# Reshaping a nanobody against ribosomal protein bL21

The target is bL21, a protein of the large subunit of the bacterial ribosome, and the binder is a 118-residue nanobody.

Target sequence: MYAVINFKGHQYKVKEGDKFVVNRLETEEGKNLTVKEVLMTFDEAETDIKVGHPFVEGGKVELKVLSHRLGDKIRVFKMKAKKRYMRNKGHRQNETVVEVVKIG

Starting nanobody: QVQLVQSGGGLVQAGGSLRLSCAASVRTFSEYVMGWYRQAPGKQRELVADIGRRGSTNYADSGKGRFTISRDNAKNTVYLQMNRLKPEDTAVYYCHAVRYFIPGDDAWGQGTQVTVSS

Here is the predicted structure of the unmutated complex.
């Protein structure tokens, strides 16, 4: 079974067992969070398709937080209003690894 | 699907060292966050270390200062060097691969037993 979810400004097609990296979540490592913004669900054969209006009623996807991590260093430029200068700063994004543990 | 093949586990005396290896069967290895998790009997699988696409590393406190994760993108391989091993490091160690924002392009390795005798 697949679900299409709206999560943190992005849409994802997920199946149970799927894992991916997202921007840092507040949920503690080893804990679950529930996504209720489920746009649709369907089986692999596409014979049982549910489409939300905008969300499937009673639809949910549970994610488990596997770990939090600090990402690779990137360069950022900072522009001050009205003074137009560039500032080269290192930045490391906070990130979370999640697993899809249940759909429905 | 990405496949991960692990090697390098075994039995070692306390204070010894082991190097775990994990080879990936994928063309885009450089796009993966690679990691090592472990699971001792009766415990949940826990992170040991991970390494980002450009080499940033993160370590769990249990192995910080003793364990070193590294990657060789030319060989599609991630390594975990474990030094000054302790009996509490005894577990099955799992290699992990995951991508940014792309569900379903991920894998666990088959696991390798590490046993540290006192």
């Amino acid at each position: 079974m697949y679900a299409v979810i709206n999560f943190k400004g992005h849409q994802y097609k997920v199946k149970e067992g799927d894992k991916f990296v997202v921007n840092r979540l507040e949920t503690e490592e080893g804990k679950n969070l529930t996504v209720k913004e489920v746009l649709m669900t369907f089986d692999e054969a596409e014979t049982d398709i549910k489409v939300g209006h905008p969300f499937v009623e009673g639809g949910k996807v549970e994610l488990k937080v596997l770990s939090h991590r600090l990402g690779d260093k990137i360069r950022v430029f900072k522009m001050k209003a009205k003074k137009r200068y560039m500032r080269n700063k290192g930045h490391r994004q906070n990130e979370t690894v999640v697993e899809v543990v249940k759909i429905g | 699907q990405v496949q991960l093949v692990q090697s390098g586990g075994g039995l070692v005396q306390a204070g010894g060292s082991l190097r775990l290896s994990c080879a990936a069967s994928v063309r885009t290895f450089s796009e993966y966050v690679m990691g090592w998790y472990r699971q001792a009997p009766g415990k949940q699988r826990e992170l040991v270390a991970d390494i980002g696409r450009r080499g940033s590393t993160n370590y769990a406190d249990s192995g910080k200062g003793r364990f070193t994760i590294s990657r060789d993108n030319a060989k599609n391989t991630v390594y975990l060097q474990m030094n000054r091993l302790k009996p509490e490091d005894t577990a099955v160690y799992y290699c992990h691969a995951v991508r940014y924002f792309i569900p379903g392009d991920d894998a666990w390795g088959q696991g390798t037993q590490v046993t540290v005798s006192s």

Numbering runs sequentially along each chain, not by an antibody scheme. All structures and changes in binding described here are computed, and none has been checked by measurement.

In the starting design, the nanobody's CDR3 lies along a target strand, with Arg99 and Phe101 making backbone hydrogen bonds to target Val21 and Asp106 forming a salt bridge with target Lys19. CDR2 wraps around target Asp72, while the nanobody's Val33, Asp50 and Asn58 surround target Arg69. Framework residues Tyr37 and Leu47 rest against the target's Leu66–Ser67 stretch.

This design is the first lead. Each mutant carries swaps in the nanobody and is compared with the current lead.

## Val33Ile + Phe101Leu

Val33Ile + Phe101Leu ranks better and becomes the current lead. In CDR1, the longer Ile33 still touches target Arg69 and now reaches target Val21, a suitably nonpolar partner. Leu101 keeps its backbone bond to Val21 and its contact with target Tyr12, but trades target Val22 for His10. This comparison cannot divide the credit between the swaps.

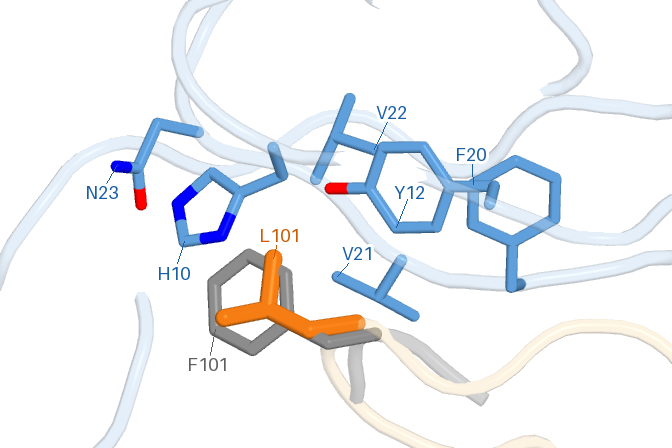
Phe101Leu near target His10, Tyr12, Val21 and Val22, with the old side chain gray, the new one orange and target residues blue. Only one of the repeated predictions is pictured each time, with dashes for its possible hydrogen bonds; the text goes by what most predictions agree on, which may be fewer bonds.

## Pro103Ser

Pro103Ser ranks about level with the lead and is not kept. In CDR3, proline lies against target Tyr12, Val14 and Phe20. Serine gives up Val14 but hydrogen-bonds to the backbone of target Lys13, while the Asp106 salt bridge lapses. The gains and losses may simply cancel.

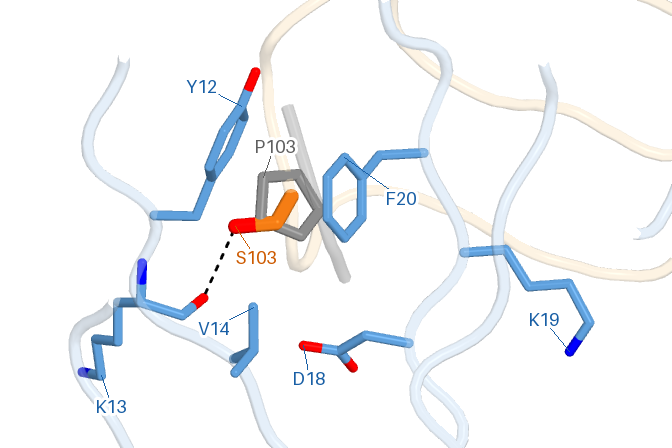
Pro103Ser beside target Tyr12, Lys13, Val14 and Phe20.

## Gly55Ala + Leu101Gly

With Gly55Ala + Leu101Gly, the nanobody is a better predicted binder, and both swaps are carried forward. Ala55 retains CDR2's backbone bond to target Asp72. Gly101 gives up packing on target His10 and Tyr12 yet stays bonded to Val21, and the neighboring Tyr100 gains contact with target Val22. Position 101 seems to serve mainly through its backbone, though either swap could explain the gain.

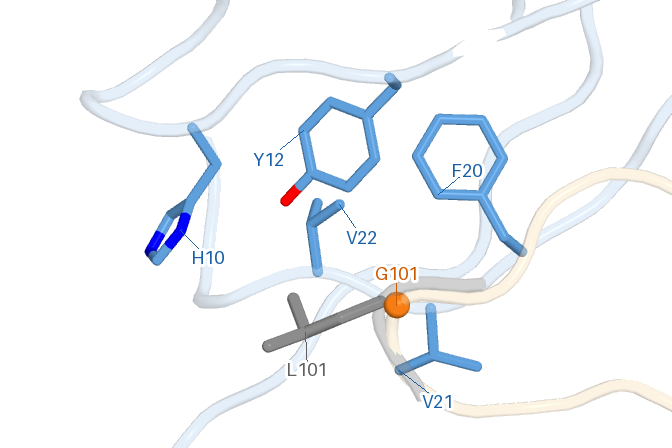
Leu101Gly beside target His10, Tyr12, Val21 and Val22.

## Asp106Glu

Asp106Glu is computed to be strongly unfavorable. Glutamate preserves the salt bridge with target Lys19 but loses the hydrogen bond to that residue's backbone, and framework contacts with target Ser67 fall away. The extra methylene probably puts the carboxylate out of position, so even a conservative swap can be costly.

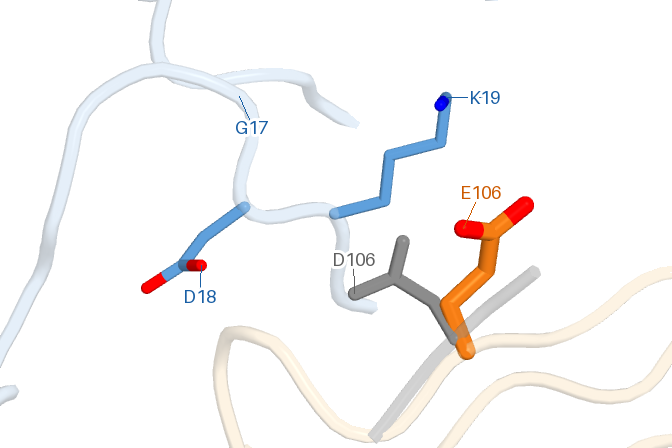
Asp106Glu next to target Gly17, Asp18 and Lys19.

## Ile33Val

Ile33Val ranks far worse. Valine still meets target Arg69 but falls short of Val21, and CDR2 loses bonds to target Asp72 and Lys73. This lone reversal shows that isoleucine matters in the current lead, plausibly by filling space between the CDR2 and CDR3 contact patches.

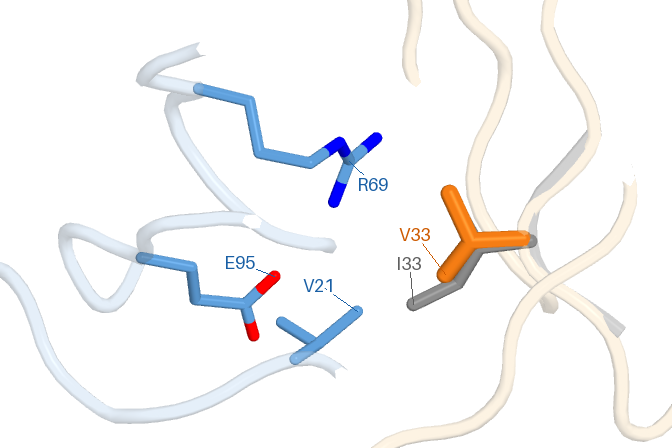
Ile33Val with target Val21, Arg69 and Glu95.

## Asp50Tyr + Tyr100Phe

The Asp50Tyr + Tyr100Phe mutant is expected to be a much weaker binder. It removes both CDR2's salt bridge to target Arg69 and the Tyr100 hydroxyl, which is suited to bonding with target Asn23. The nanobody adopts another pose, with Tyr50 against target residues 49–51 and Phe100 against target Phe42 and Glu46. Either polar group may help hold the original placement.

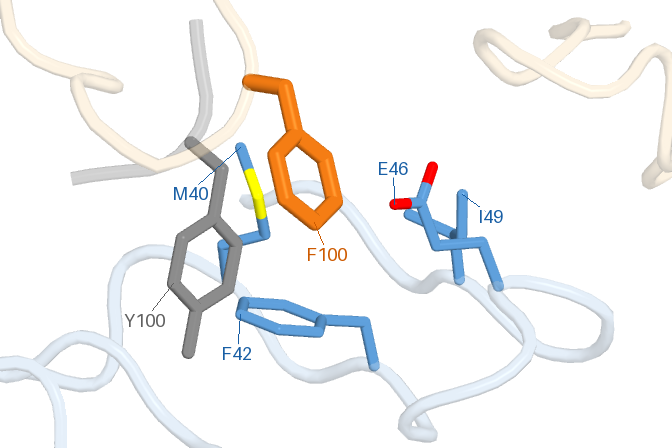
Tyr100Phe near target Met40, Phe42, Glu46 and Ile49, with the old binder laid onto the new pose.

## Arg53Gly + Asp106Ile

Arg53Gly + Asp106Ile leaves the ranking essentially unchanged, so the lead stays. Position 53 bonds to target Asp72 through its backbone, which glycine can do too. Ile106 loses the salt bridge and holds target Lys19 through its own backbone, but also removes a negative charge near target Asp18. Neither charged side chain looks essential, although the swaps could offset each other.

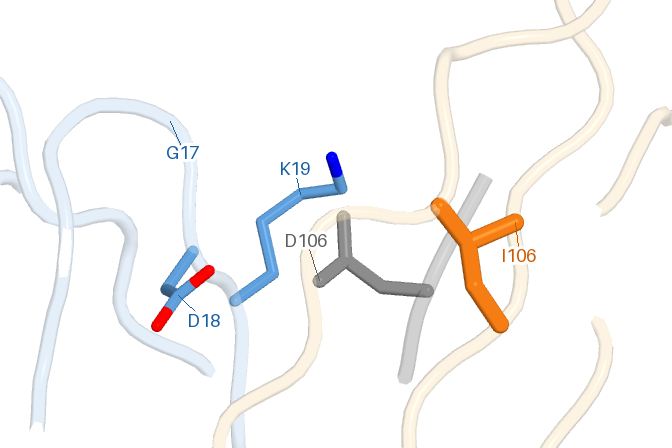
Asp106Ile next to target Gly17, Asp18 and Lys19.

## Gly52Asp + Gly104Ile

Gly52Asp + Gly104Ile ranks much worse and yields no reliable model of the complex. In the lead, Gly52 only grazes target Arg69 and Asp72, and Gly104 grazes target Asp18 and Lys19. The new side chains might crowd the loops, or Asp52 might repel Asp72, but there are no dependable contacts to check.

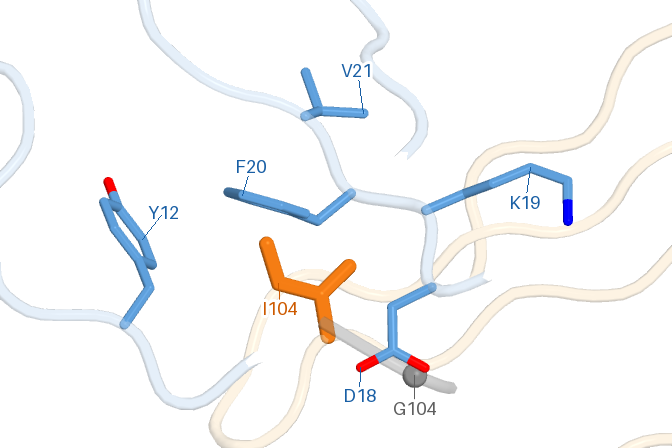
Gly104Ile near target Asp18, Lys19 and Phe20, with the variant laid onto the earlier design's pose.

## Asp106Trp

Asp106Trp gives a poorer predicted binder. The indole spreads over target Gly17, Asp18 and Lys19 and hydrogen-bonds to Asp18, but the salt bridge and the bond to Lys19's backbone disappear. Extra bulk apparently does not compensate on this polar surface.

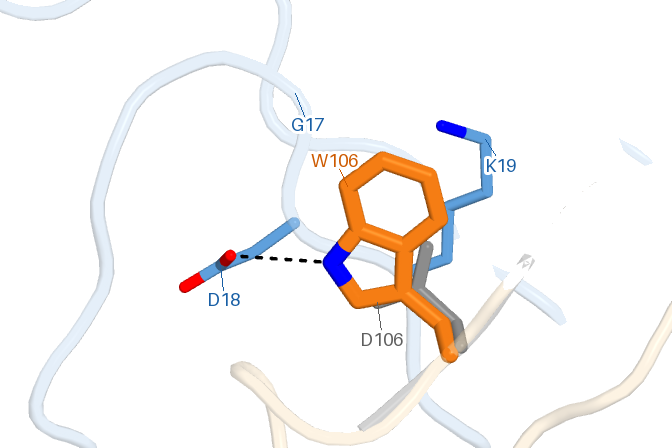
Asp106Trp against target Gly17, Asp18 and Lys19.

## Val98Pro + Gly101Lys

Val98Pro + Gly101Lys is computed to be highly unfavorable, and the binder's placement becomes uncertain. In the lead, Val98 sits against target Lys19, Phe20 and Val21, while Gly101 pairs with Val21's backbone. Proline fits poorly into strands and could disrupt this pairing, though lysine may share the blame.

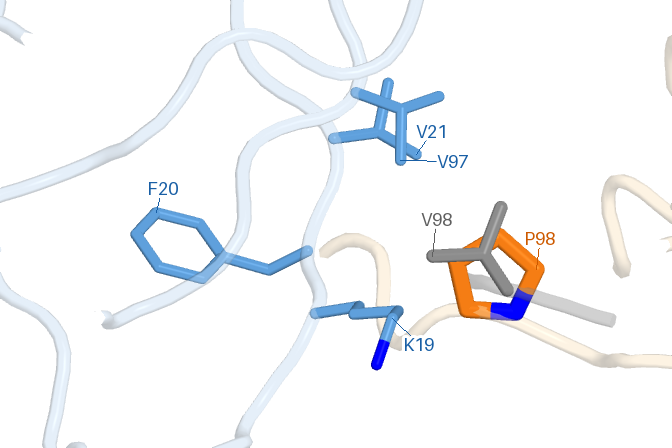
Val98Pro with target Lys19, Phe20, Val21 and Val97.

## Ser56Ile

The Ser56Ile mutant ranks worse. Serine nestles against target Asp72 and hydrogen-bonds to the backbone of target Lys73. Isoleucine instead leans on target Leu70 and Arg92, and the neighboring Ala55 and Thr57 lose backbone bonds. This CDR2 turn seems to suit a small polar residue.

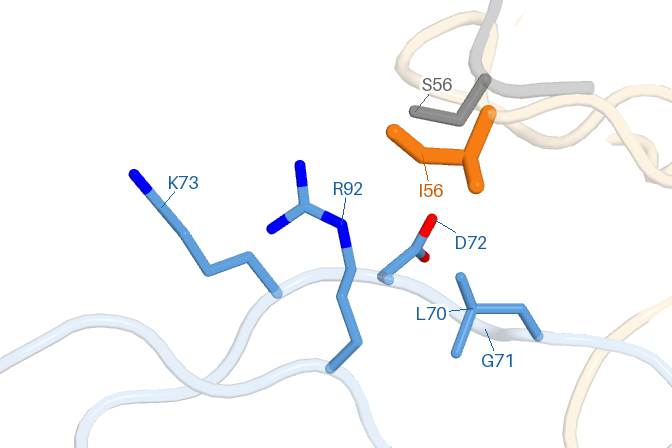
Ser56Ile among target Leu70, Asp72, Lys73 and Arg92.

## Arg54Ser + Tyr100Arg

Weaker binding is expected from Arg54Ser + Tyr100Arg. Ser54 keeps its contacts with target Asp72, though Ala55 and Ser56 lose theirs. Arg100 still meets target Val21 and Asn23 and forms a salt bridge with target Glu95, but no longer touches Val22. The new charge pair does not appear to outweigh the combined losses.

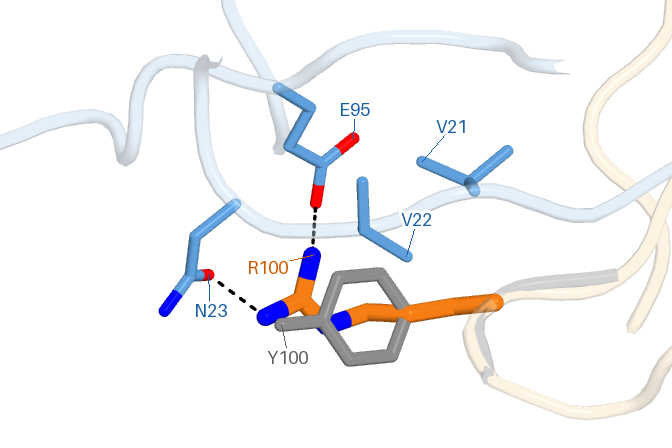
Tyr100Arg beside target Val21, Val22, Asn23 and Glu95.

## Ser56Trp + Ile102Trp

Ser56Trp + Ile102Trp ranks far below the lead. Trp56 covers target Asp72, Lys73 and Arg92 but cannot keep serine's bond to the Lys73 backbone. Trp102, like isoleucine, only skims the target. Framework contacts with target Ser67 and Asp50's packing on Arg69 are lost, suggesting that the added bulk unseats the nanobody.

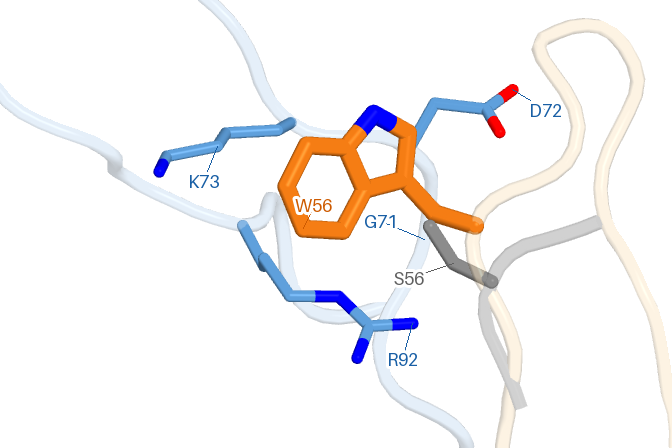
Ser56Trp near target Asp72, Lys73 and Arg92.

## Pro103Met + Asp106Gln

Pro103Met + Asp106Gln is a far poorer predicted binder, with no trustworthy pose. The swaps replace the ring resting on target Tyr12, Val14, Asp18 and Phe20 and the carboxylate engaging target Lys19. Changing both may loosen this end of CDR3.

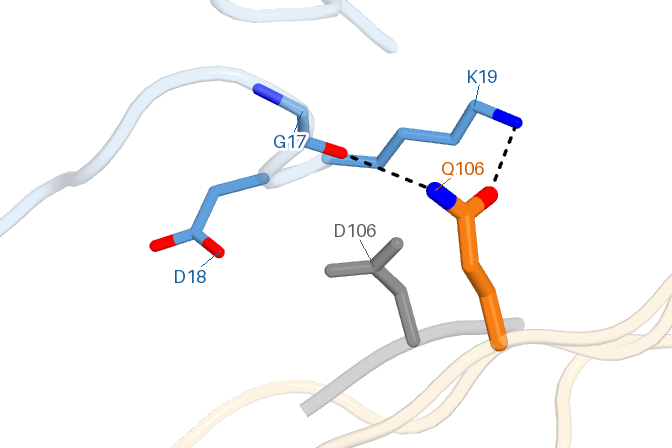
Asp106Gln with target Gly17, Asp18 and Lys19.

## Asp106Gln

Asp106Gln alone ranks worse. Glutamine bonds to the backbones of target Gly17 and Lys19, but the salt bridge goes, and framework contacts with target Ser67 are lost, as with glutamate. Length again looks like the problem. The steeper fall of the double mutant suggests that Met103 adds harm in that combination.

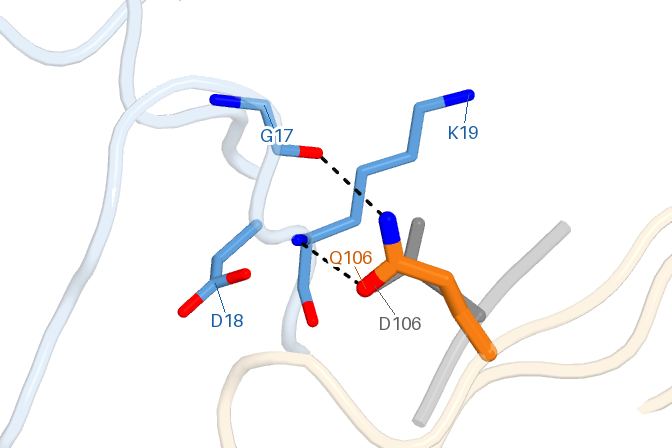
Asp106Gln on its own beside target Gly17, Asp18 and Lys19.

## Asp106Ser

Asp106Ser is computed to be favorable and becomes the current lead. Serine keeps the packing on target Lys19 and the bond to its backbone, without placing a negative charge near target Asp18. Framework Tyr37 and Trp108 gain contact with target Leu66. A short hydrogen-bonding side chain appears more useful here than the salt bridge.

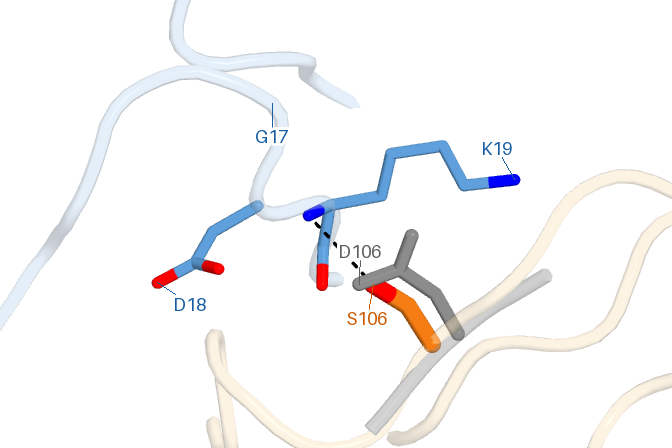
Asp106Ser next to target Gly17, Asp18 and Lys19.

## Asp50Glu + Gly52Ser

Asp50Glu + Gly52Ser is expected to bind much more weakly. Glu50 maintains the salt bridge to target Arg69, and Ser52 adds a hydrogen bond to target Asp72. However, the nanobody's Arg53, Arg54 and Ser56 all lose their backbone bonds to Asp72. Either enlargement could be displacing the loop.

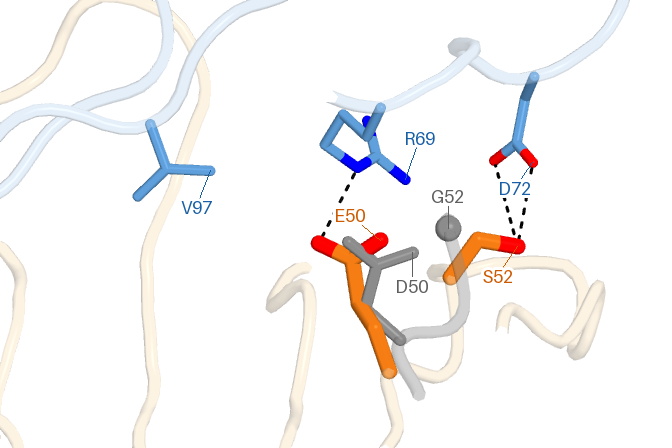
Asp50Glu + Gly52Ser near target Arg69, Asp72 and Val97.

## The final design

The best design overall carries Val33Ile + Gly55Ala + Phe101Gly + Asp106Ser. It ranks far better than the start, and its interface is predicted with confidence.

Final nanobody: QVQLVQSGGGLVQAGGSLRLSCAASVRTFSEYIMGWYRQAPGKQRELVADIGRRASTNYADSGKGRFTISRDNAKNTVYLQMNRLKPEDTAVYYCHAVRYGIPGDSAWGQGTQVTVSS

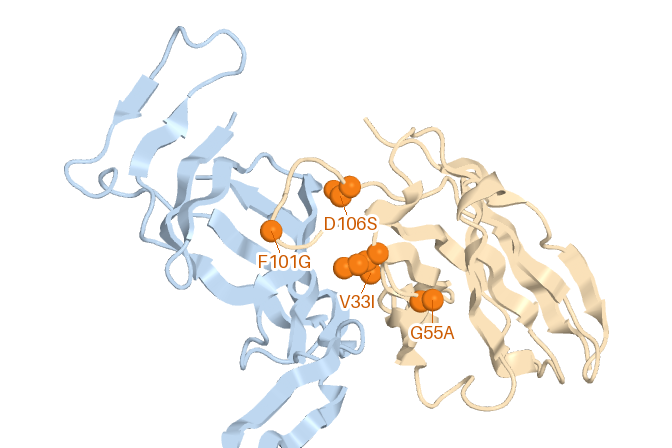
The final complex, with the target pale blue, the binder pale orange and side chains that differ from the start as orange spheres.

## What bL21 wants from a binder

Along the target's Lys19–Asn23 strand, the predictions favor CDR3 backbone pairing with Val21 through binder positions 99 and 101, and glycine suffices at 101. The best design packs Val98 and Tyr100 onto this strand, with Pro103 nearby, although serine ranks similarly there. Binder position 106 does best with small, neutral serine and poorly with glutamate, glutamine or tryptophan.

At target Arg69, the favored arrangement has the binder's Asp50 supplying a counter-charge and isoleucine rather than valine at 33. Target Asp72 is best held by the backbone of binder residues 53–56, with small, polar Ser56 in the turn. Framework Tyr37, Leu47 and Trp108 complete the interface at target Leu66 and Ser67.

The predictions argue against larger, nonpolar residues at binder position 56. They also suggest caution over replacing Asp50, Gly52, Val98, Tyr100 or Gly104, though those positions change only in double mutants. Overall, they favor side chains that leave the backbone hydrogen bonds in place over those that merely add bulk or charge.